Mutating a nanobody against a plant EF-hand protein

The starting design is a 119-residue nanobody (VHH) that sits against several helices and a loop of an EF-hand domain-containing protein from Pentapetalae. All structures and binding effects described here are inferred by computation, not observed. Numbering is sequential along each chain and follows no antibody scheme.

Target: MAEDPQDVADRERIFKRFDANGDGQISSAELGEALKALGSVTAEEVQRMMEEIDTDGDGYISYAEFTEFAKANRGLLRDVAKIF

Starting nanobody: QVQLQESGGGLVQAGGSLRLSCAASGTIIIFFDMGWYRQAPGKQREWVAGIGFSGKTTYADFVKGRFTISRDNAKNTVFLQMNSLKPEDTAVYYCNRALGGEASPDAPWGKGTQVTVSS

Structure prediction before any mutation:
Amino acid sequence: MAEDPQDVADRERIFKRFDANGDGQISSAELGEALKALGSVTAEEVQRMMEEIDTDGDGYISYAEFTEFAKANRGLLRDVAKIF
Amino acid sequence: QVQLQESGGGLVQAGGSLRLSCAASGTIIIFFDMGWYRQAPGKQREWVAGIGFSGKTTYADFVKGRFTISRDNAKNTVFLQMNSLKPEDTAVYYCNRALGGEASPDAPWGKGTQVTVSS
């Protein structure tokens, strides 16, 4: 019923890492820059990821959208948290 | 640079099983769609299975429930569990990053791993 506090903390930390300018949203550019720091990535691959997470299609990932993605993908988010 | 190392192939009798592995370096696969492909002699490379970065799996029609794609993000490795193998499955198997169900054009192919299924 209640969400695991560690999952909540990890999700917040990951979101803040991608939200480089601290405006509460993740742009395609911010996502791309963060991923390039971890290895090679193409603009098309960044866009593929944006399309899955940005459900309202406004070109930005809100914390609410990220939260819904994270809840649907707990295993992935736990693995990502080990990187960040 | 991205490098992919396939392993786990071999000679097996029809009805047998093999588990293929694809160890990646120079990339972190957790952020990408990944796929398995195969190429028999004289034939074009064909898609076998895919796994999206969010964990969704897809399979070519000829798999018919016999193969399972998976990954271990901590080991940066993708797997293909192959059961109920048939002689028609004989091919070199490759993994690669995928985009829209096709191999990413910027990712190099590995050497592949030979699977040979005898009758």

In CDR1, the binder's I28, I30 and F31 cover a largely hydrophobic surface formed by target L35, L38, M49, L76, V80 and I83, while F32 rests on target V41 and E45. From CDR2, F53 lies against target M49, E52 and F69, and S54 hydrogen-bonds to E52. Three salt bridges join binder D33 to target R48, binder K56 to target E52, and binder R97 to target E45. Mutations are always in the nanobody, and the baseline is the best design so far, initially this one.

1. F31Y/S104K is predicted to reduce affinity. No reliable pose emerges, so only the old contacts can guide us. Binder F31 is surrounded by target L35, L38, M49, V80 and I83, a poor place to bury a hydroxyl, whereas S104 in CDR3 only grazes target E45. I suspect the tyrosine, but the two mutations cannot be separated.

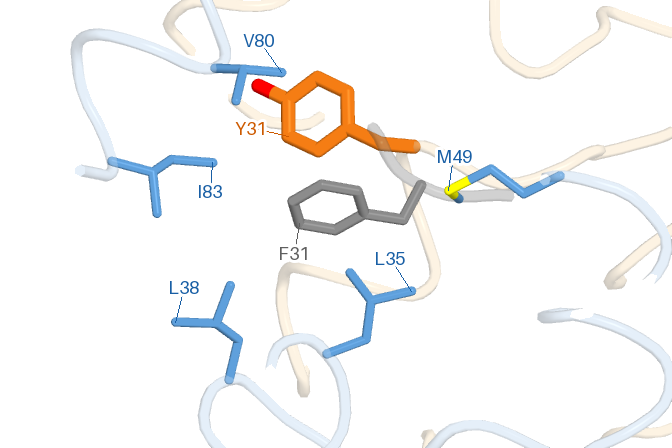
F31Y overlaid on the baseline pose by target L35, L38, M49, V80 and I83, with the old side chain gray, the new one orange and target residues blue. Here and below, any dashes link polar atoms that lie close in one sampled model; the text counts only contacts that most of the models share.

2. The binder bearing I30S/S54T/K56R is expected to stick about as well as the baseline, which stays in place. Serine gives up most of I30's packing on target L76, D79 and V80, and R56 fails to keep the salt bridge to target E52. T54 trades a hydrogen bond for packing on target E52, F69 and N73, while binder F31 shifts from target L35 toward L76 and D79. Gains may be offsetting losses, but the K56 bridge looks dispensable.

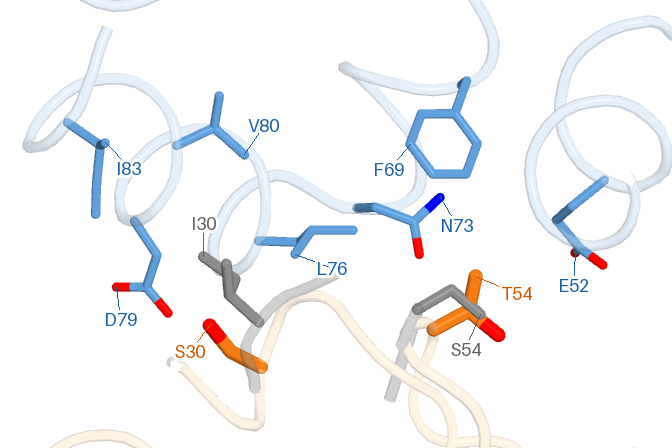
S54T and I30S with target E52, F69, N73, L76, D79 and V80.

3. Think of F31Y/F53V as a large predicted downgrade. The model cannot place this mutant with confidence. Besides the hydroxyl at 31, it has a short, branched valine where CDR2 laid a ring across target M49, E52 and F69. Two hydrophobic contacts are probably compromised at once.

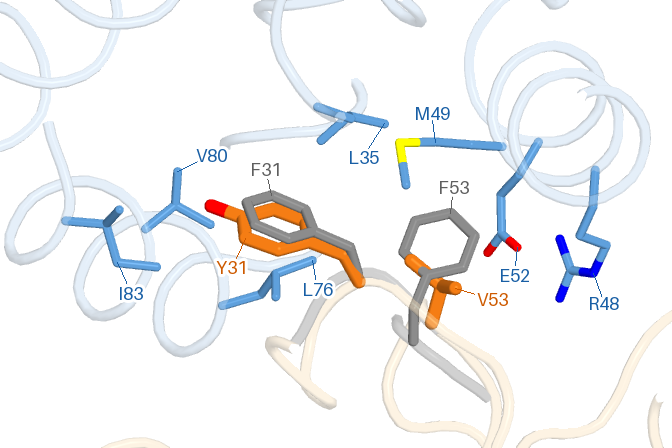
F31Y and F53V overlaid on the baseline pose near target L35, M49, E52, V80 and I83.

4. With T27L/F53Y/S104V, the target is expected to be held far more weakly. There is again no dependable pose. Binder T27 had no lasting contact and S104 hardly any, so suspicion falls on 53. Tyrosine keeps the ring, but its hydroxyl may be hard to accommodate near target M49 and F69.

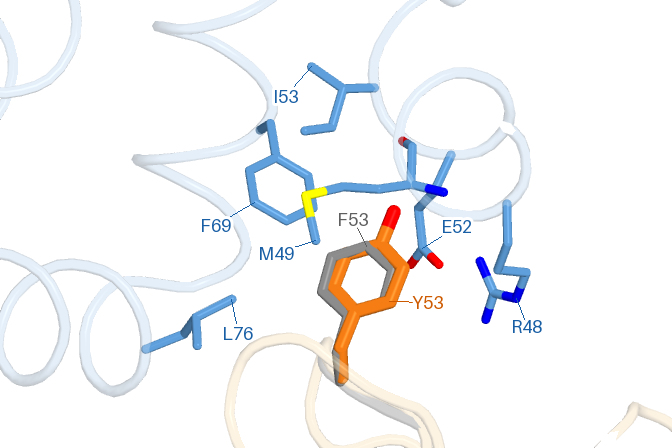
F53Y overlaid on the baseline pose among target R48, M49, E52, F69 and L76.

5. Consider D33E/F53Q: predicted affinity falls far below the baseline's. The binding mode becomes uncertain. Glutamate keeps the charge that pairs binder 33 with target R48, though its extra methylene could spoil the geometry. Glutamine puts a flexible, polar side chain where a ring packed on target M49 and F69. Either could be responsible.

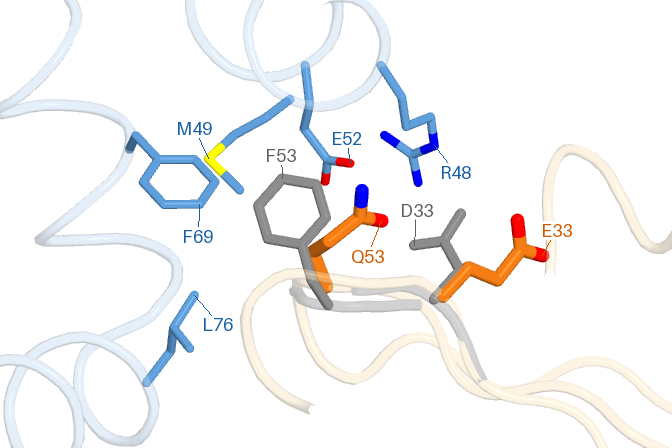
F53Q and D33E overlaid on the baseline pose beside target R48, M49, E52 and F69.

6. Following D33T/S54I, the target is predicted to be bound less well. No convincing complex is found. Threonine cannot form the salt bridge to target R48, and isoleucine replaces a small hydrogen-bonding residue with a bulky, nonpolar one beside target E52. Since T54 was accommodated earlier, branching alone is unlikely to be the problem.

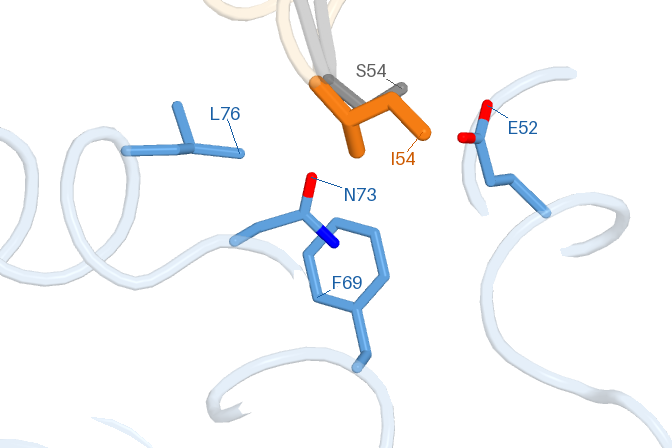
S54I overlaid on the baseline pose next to target E52, F69, N73 and L76.

7. I30G/F53I is an affinity-reducing change in the model. Its pose is unresolved. Glycine removes the side chain that lay on target L76, D79 and V80, and may loosen CDR1. Isoleucine keeps 53 hydrophobic but lacks the flat face of a ring. As serine was tolerated at 30, I lean toward 53 as the cause.

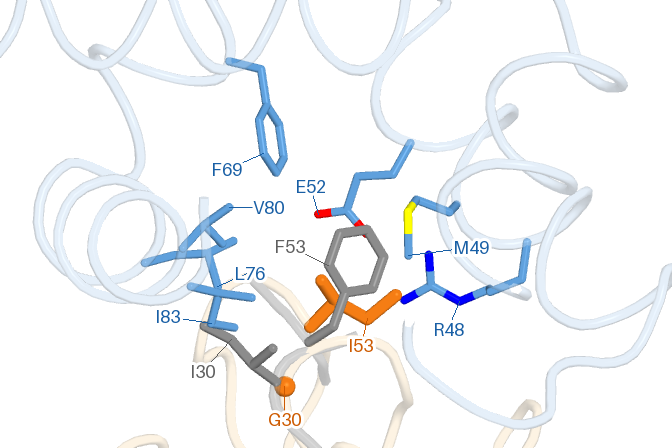
F53I and I30G overlaid on the baseline pose with target M49, E52, F69, L76 and V80.

8. The binder bearing I28V/L99V is predicted to hold on about as well as the baseline, and is not carried forward. V28 only brushes target L38 and I83, where isoleucine packed on L38. In CDR3, V99 keeps target E44 and exchanges R48 for E45, while binder F31 picks up target F84. Both mutated positions seem to tolerate losing a carbon.

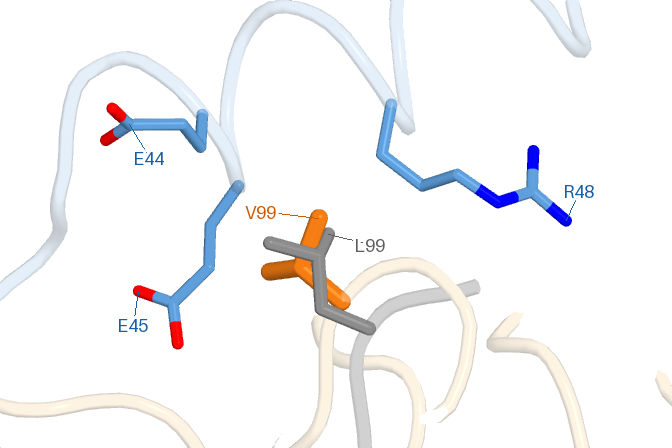
L99V with target E44, E45 and R48.

9. F32Y/S104L comes out as a major downgrade to predicted binding. It has no trustworthy pose. Binder F32 sits on target V41 and E45, close to where binder R97 makes its salt bridge, and an added hydroxyl could crowd that junction. Leucine adds bulk at the lightly engaged 104, and this mutant alone cannot tell the two effects apart.

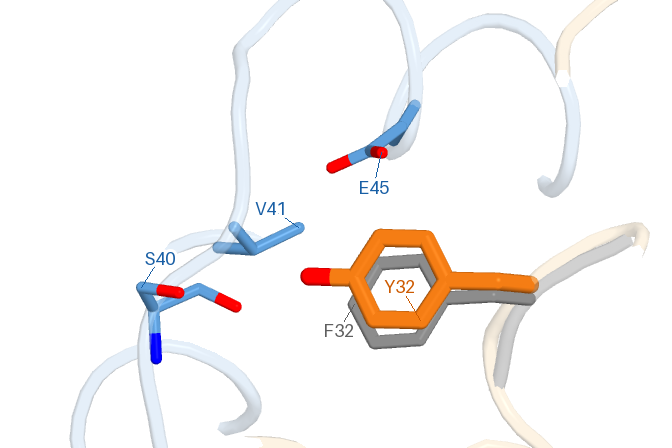
F32Y overlaid on the baseline pose by target S40, V41 and E45.

10. Should F32W/D33S/R97Q be adopted, the modelled hold on the target would be much weaker. No clear placement survives. The salt bridges to target R48 and E45 both lose their binder charges, and a larger indole must fit against target V41. Any of these could do the damage.

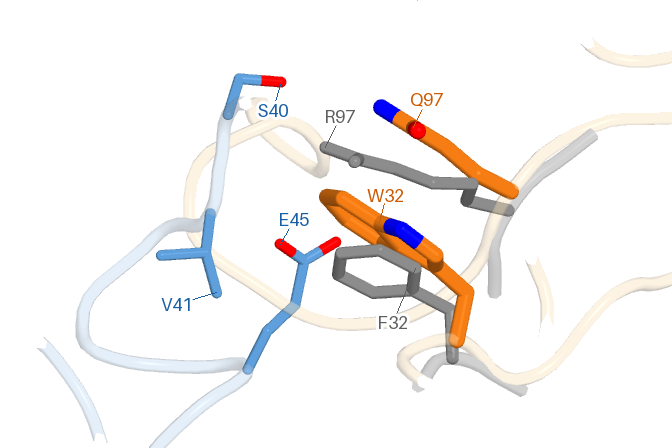
F32W and R97Q overlaid on the baseline pose near target S40, V41 and E45.

11. With I28Y/F31Y/F53Y, computed affinity is sharply lowered. The model settles on no pose. Three tyrosines now stand where nonpolar side chains met target L35, L38, M49 and F69. The likely cost is stripping water from hydroxyls that find no good partner, perhaps with crowding as well.

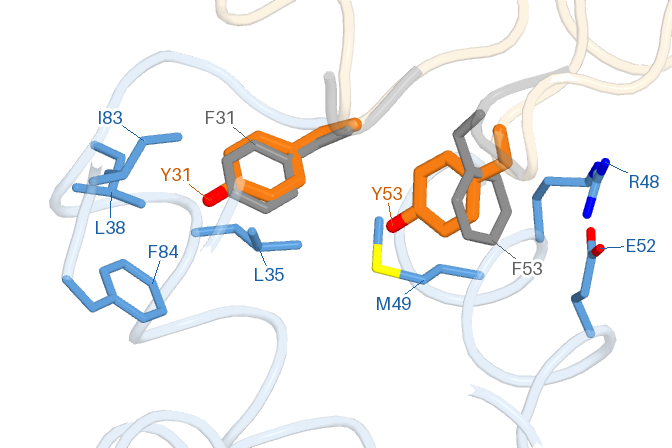
F31Y and F53Y overlaid on the baseline pose with target L35, L38, M49, E52 and I83.

12. Following I30L/F31M, the target is predicted to be bound better, and this mutant becomes the baseline. L30 keeps target L76, D79 and V80. M31 retains target L35, L38 and M49 and reaches L76 in place of V80 and I83. Binder T27 and the backbone of I28 now hydrogen-bond to the backbone of target L38, and binder F32 packs on that leucine. A flexible, nonpolar methionine may let CDR1 settle closer, though L30 could share the credit.

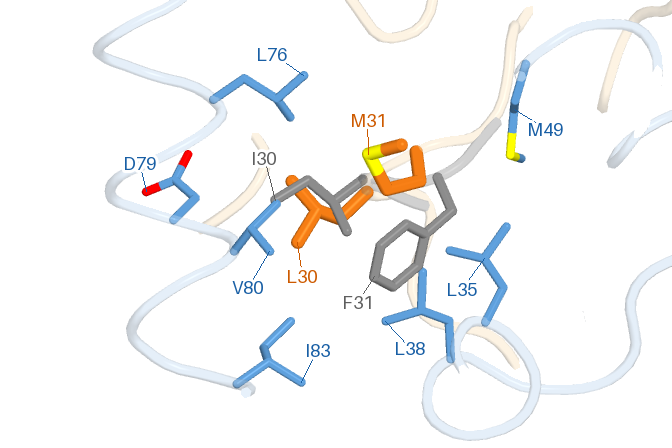
F31M and I30L with target L35, L38, M49, L76, D79 and V80.

13. On this new background, F53V/S54G greatly reduces predicted affinity. The complex is no longer well defined. In the baseline, F53 spans target R48, M49, E52, F69 and L76, which valine could hardly cover, and glycine removes the side-chain hydrogen bond to target E52. Every replacement of F53 so far has fared poorly, although never as a single mutation.

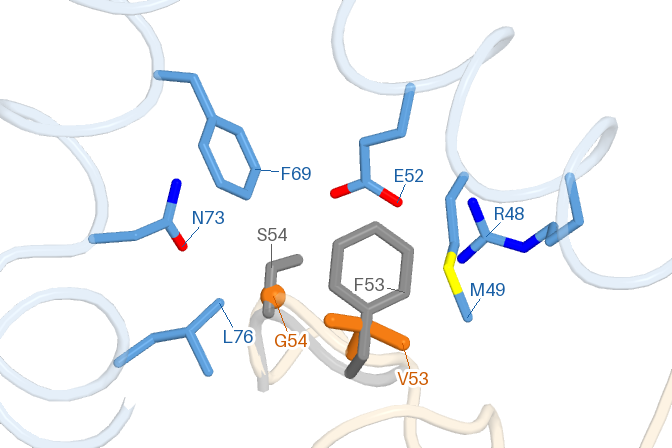
F53V and S54G overlaid on the baseline pose among target R48, M49, E52, F69 and L76.

14. The binder bearing I28M/S54T is expected to stick better than the baseline and takes its place. M28 keeps the backbone hydrogen bond and packing with target L38, and its longer chain extends to target I83. T54 again exchanges the hydrogen bond to target E52 for packing on target E52, F69 and N73. Both plausibly fill spare room, and neither can be credited alone.

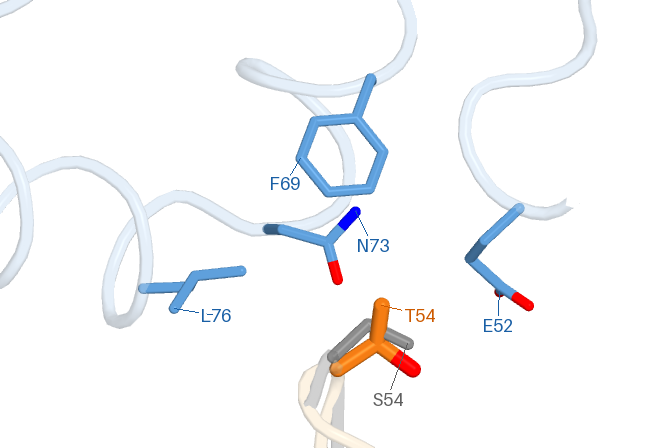
S54T with target E52, F69, N73 and L76.

15. M31F/S104L is a predicted downgrade, so the baseline stands. The restored F31 gains target I83 and loses L76, binder L30 also reaches I83, and L104 packs on target E45. However, binder T27 loses its hydrogen bond to target L38, and M28 and F32 lose their packing there. The rigid ring may be shifting CDR1 away from that leucine. L104 is at least compatible with a defined pose, which points to F32Y in mutant 9.

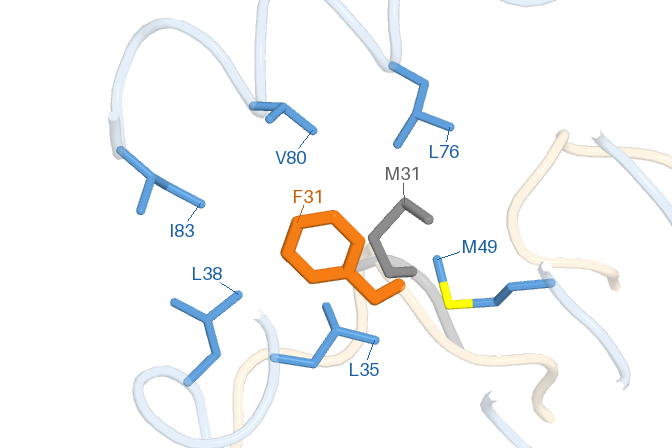
M31F among target L35, L38, M49, L76, V80 and I83.

16. With T27F/M31F/S104L, the target is predicted to be held far more tightly, making this the baseline. It differs from mutant 15 only by T27F, so that mutation accounts for the turnaround, yet F27 merely skims target S40. F31 and L104 make the same contacts as in mutant 15. CDR1 gives up its hydrogen bonds to target L38, and binder F32 leaves L38 and M49. Instead, binder G26 forms a backbone-to-backbone hydrogen bond with target S40, and the binder's framework N73 hydrogen-bonds to target D79. Direct contacts of F27 do not explain the gain; it may act by reshaping CDR1.

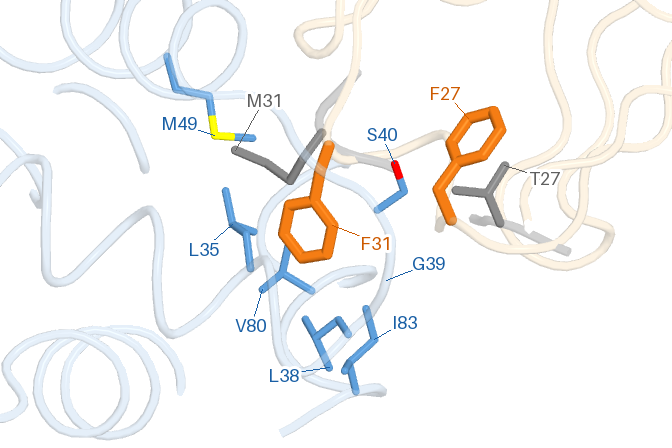
M31F and T27F with target L35, L38, G39, S40, M49, V80 and I83.

The best design overall is mutant 16, which differs from the start by T27F/I28M/I30L/S54T/S104L. Its interface is modelled with confidence, and its predicted binding is far better than the starting design's.

Final nanobody: QVQLQESGGGLVQAGGSLRLSCAASGFMILFFDMGWYRQAPGKQREWVAGIGFTGKTTYADFVKGRFTISRDNAKNTVFLQMNSLKPEDTAVYYCNRALGGEALPDAPWGKGTQVTVSS

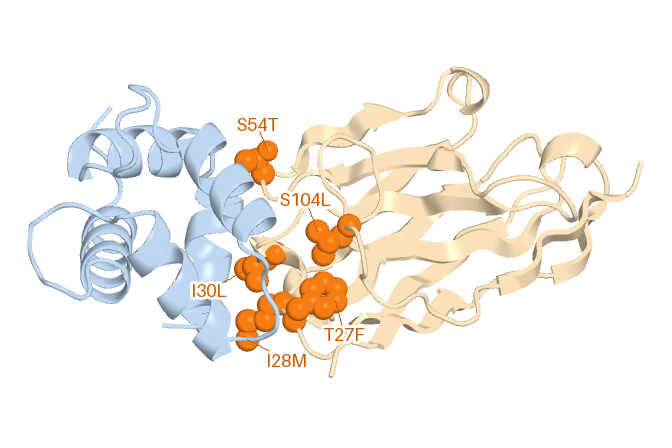
The whole final complex, with the target pale blue, the binder pale orange and side chains that differ from the start as orange spheres.

For this target, the predictions favor nonpolar side chains on its hydrophobic helical surface. Binder 31 suits phenylalanine or methionine against target L35, L38 and M49, with the choice apparently depending on the rest of CDR1. Binder 53 is best left as phenylalanine over target M49, F69 and L76, as is 32 over target V41 and E45. Methionine at 28 and leucine at 30 extend the packing to target I83, and a small threonine at 54 fits beside target E52 and F69. With F31 and L104 present, phenylalanine at 27 is strongly favored over threonine.

Among the polar contacts, the models favor keeping binder D33 opposite target R48 and binder R97 opposite target E45 and S40, along with a CDR1 backbone hydrogen bond near target L38 to S40. Binder 56 and 99 look more forgiving. The changes to avoid are tyrosine at 31, 32 or 53, a smaller or polar residue at 53, and loss of the charges at 33 and 97, bearing in mind that each was tested only alongside other mutations.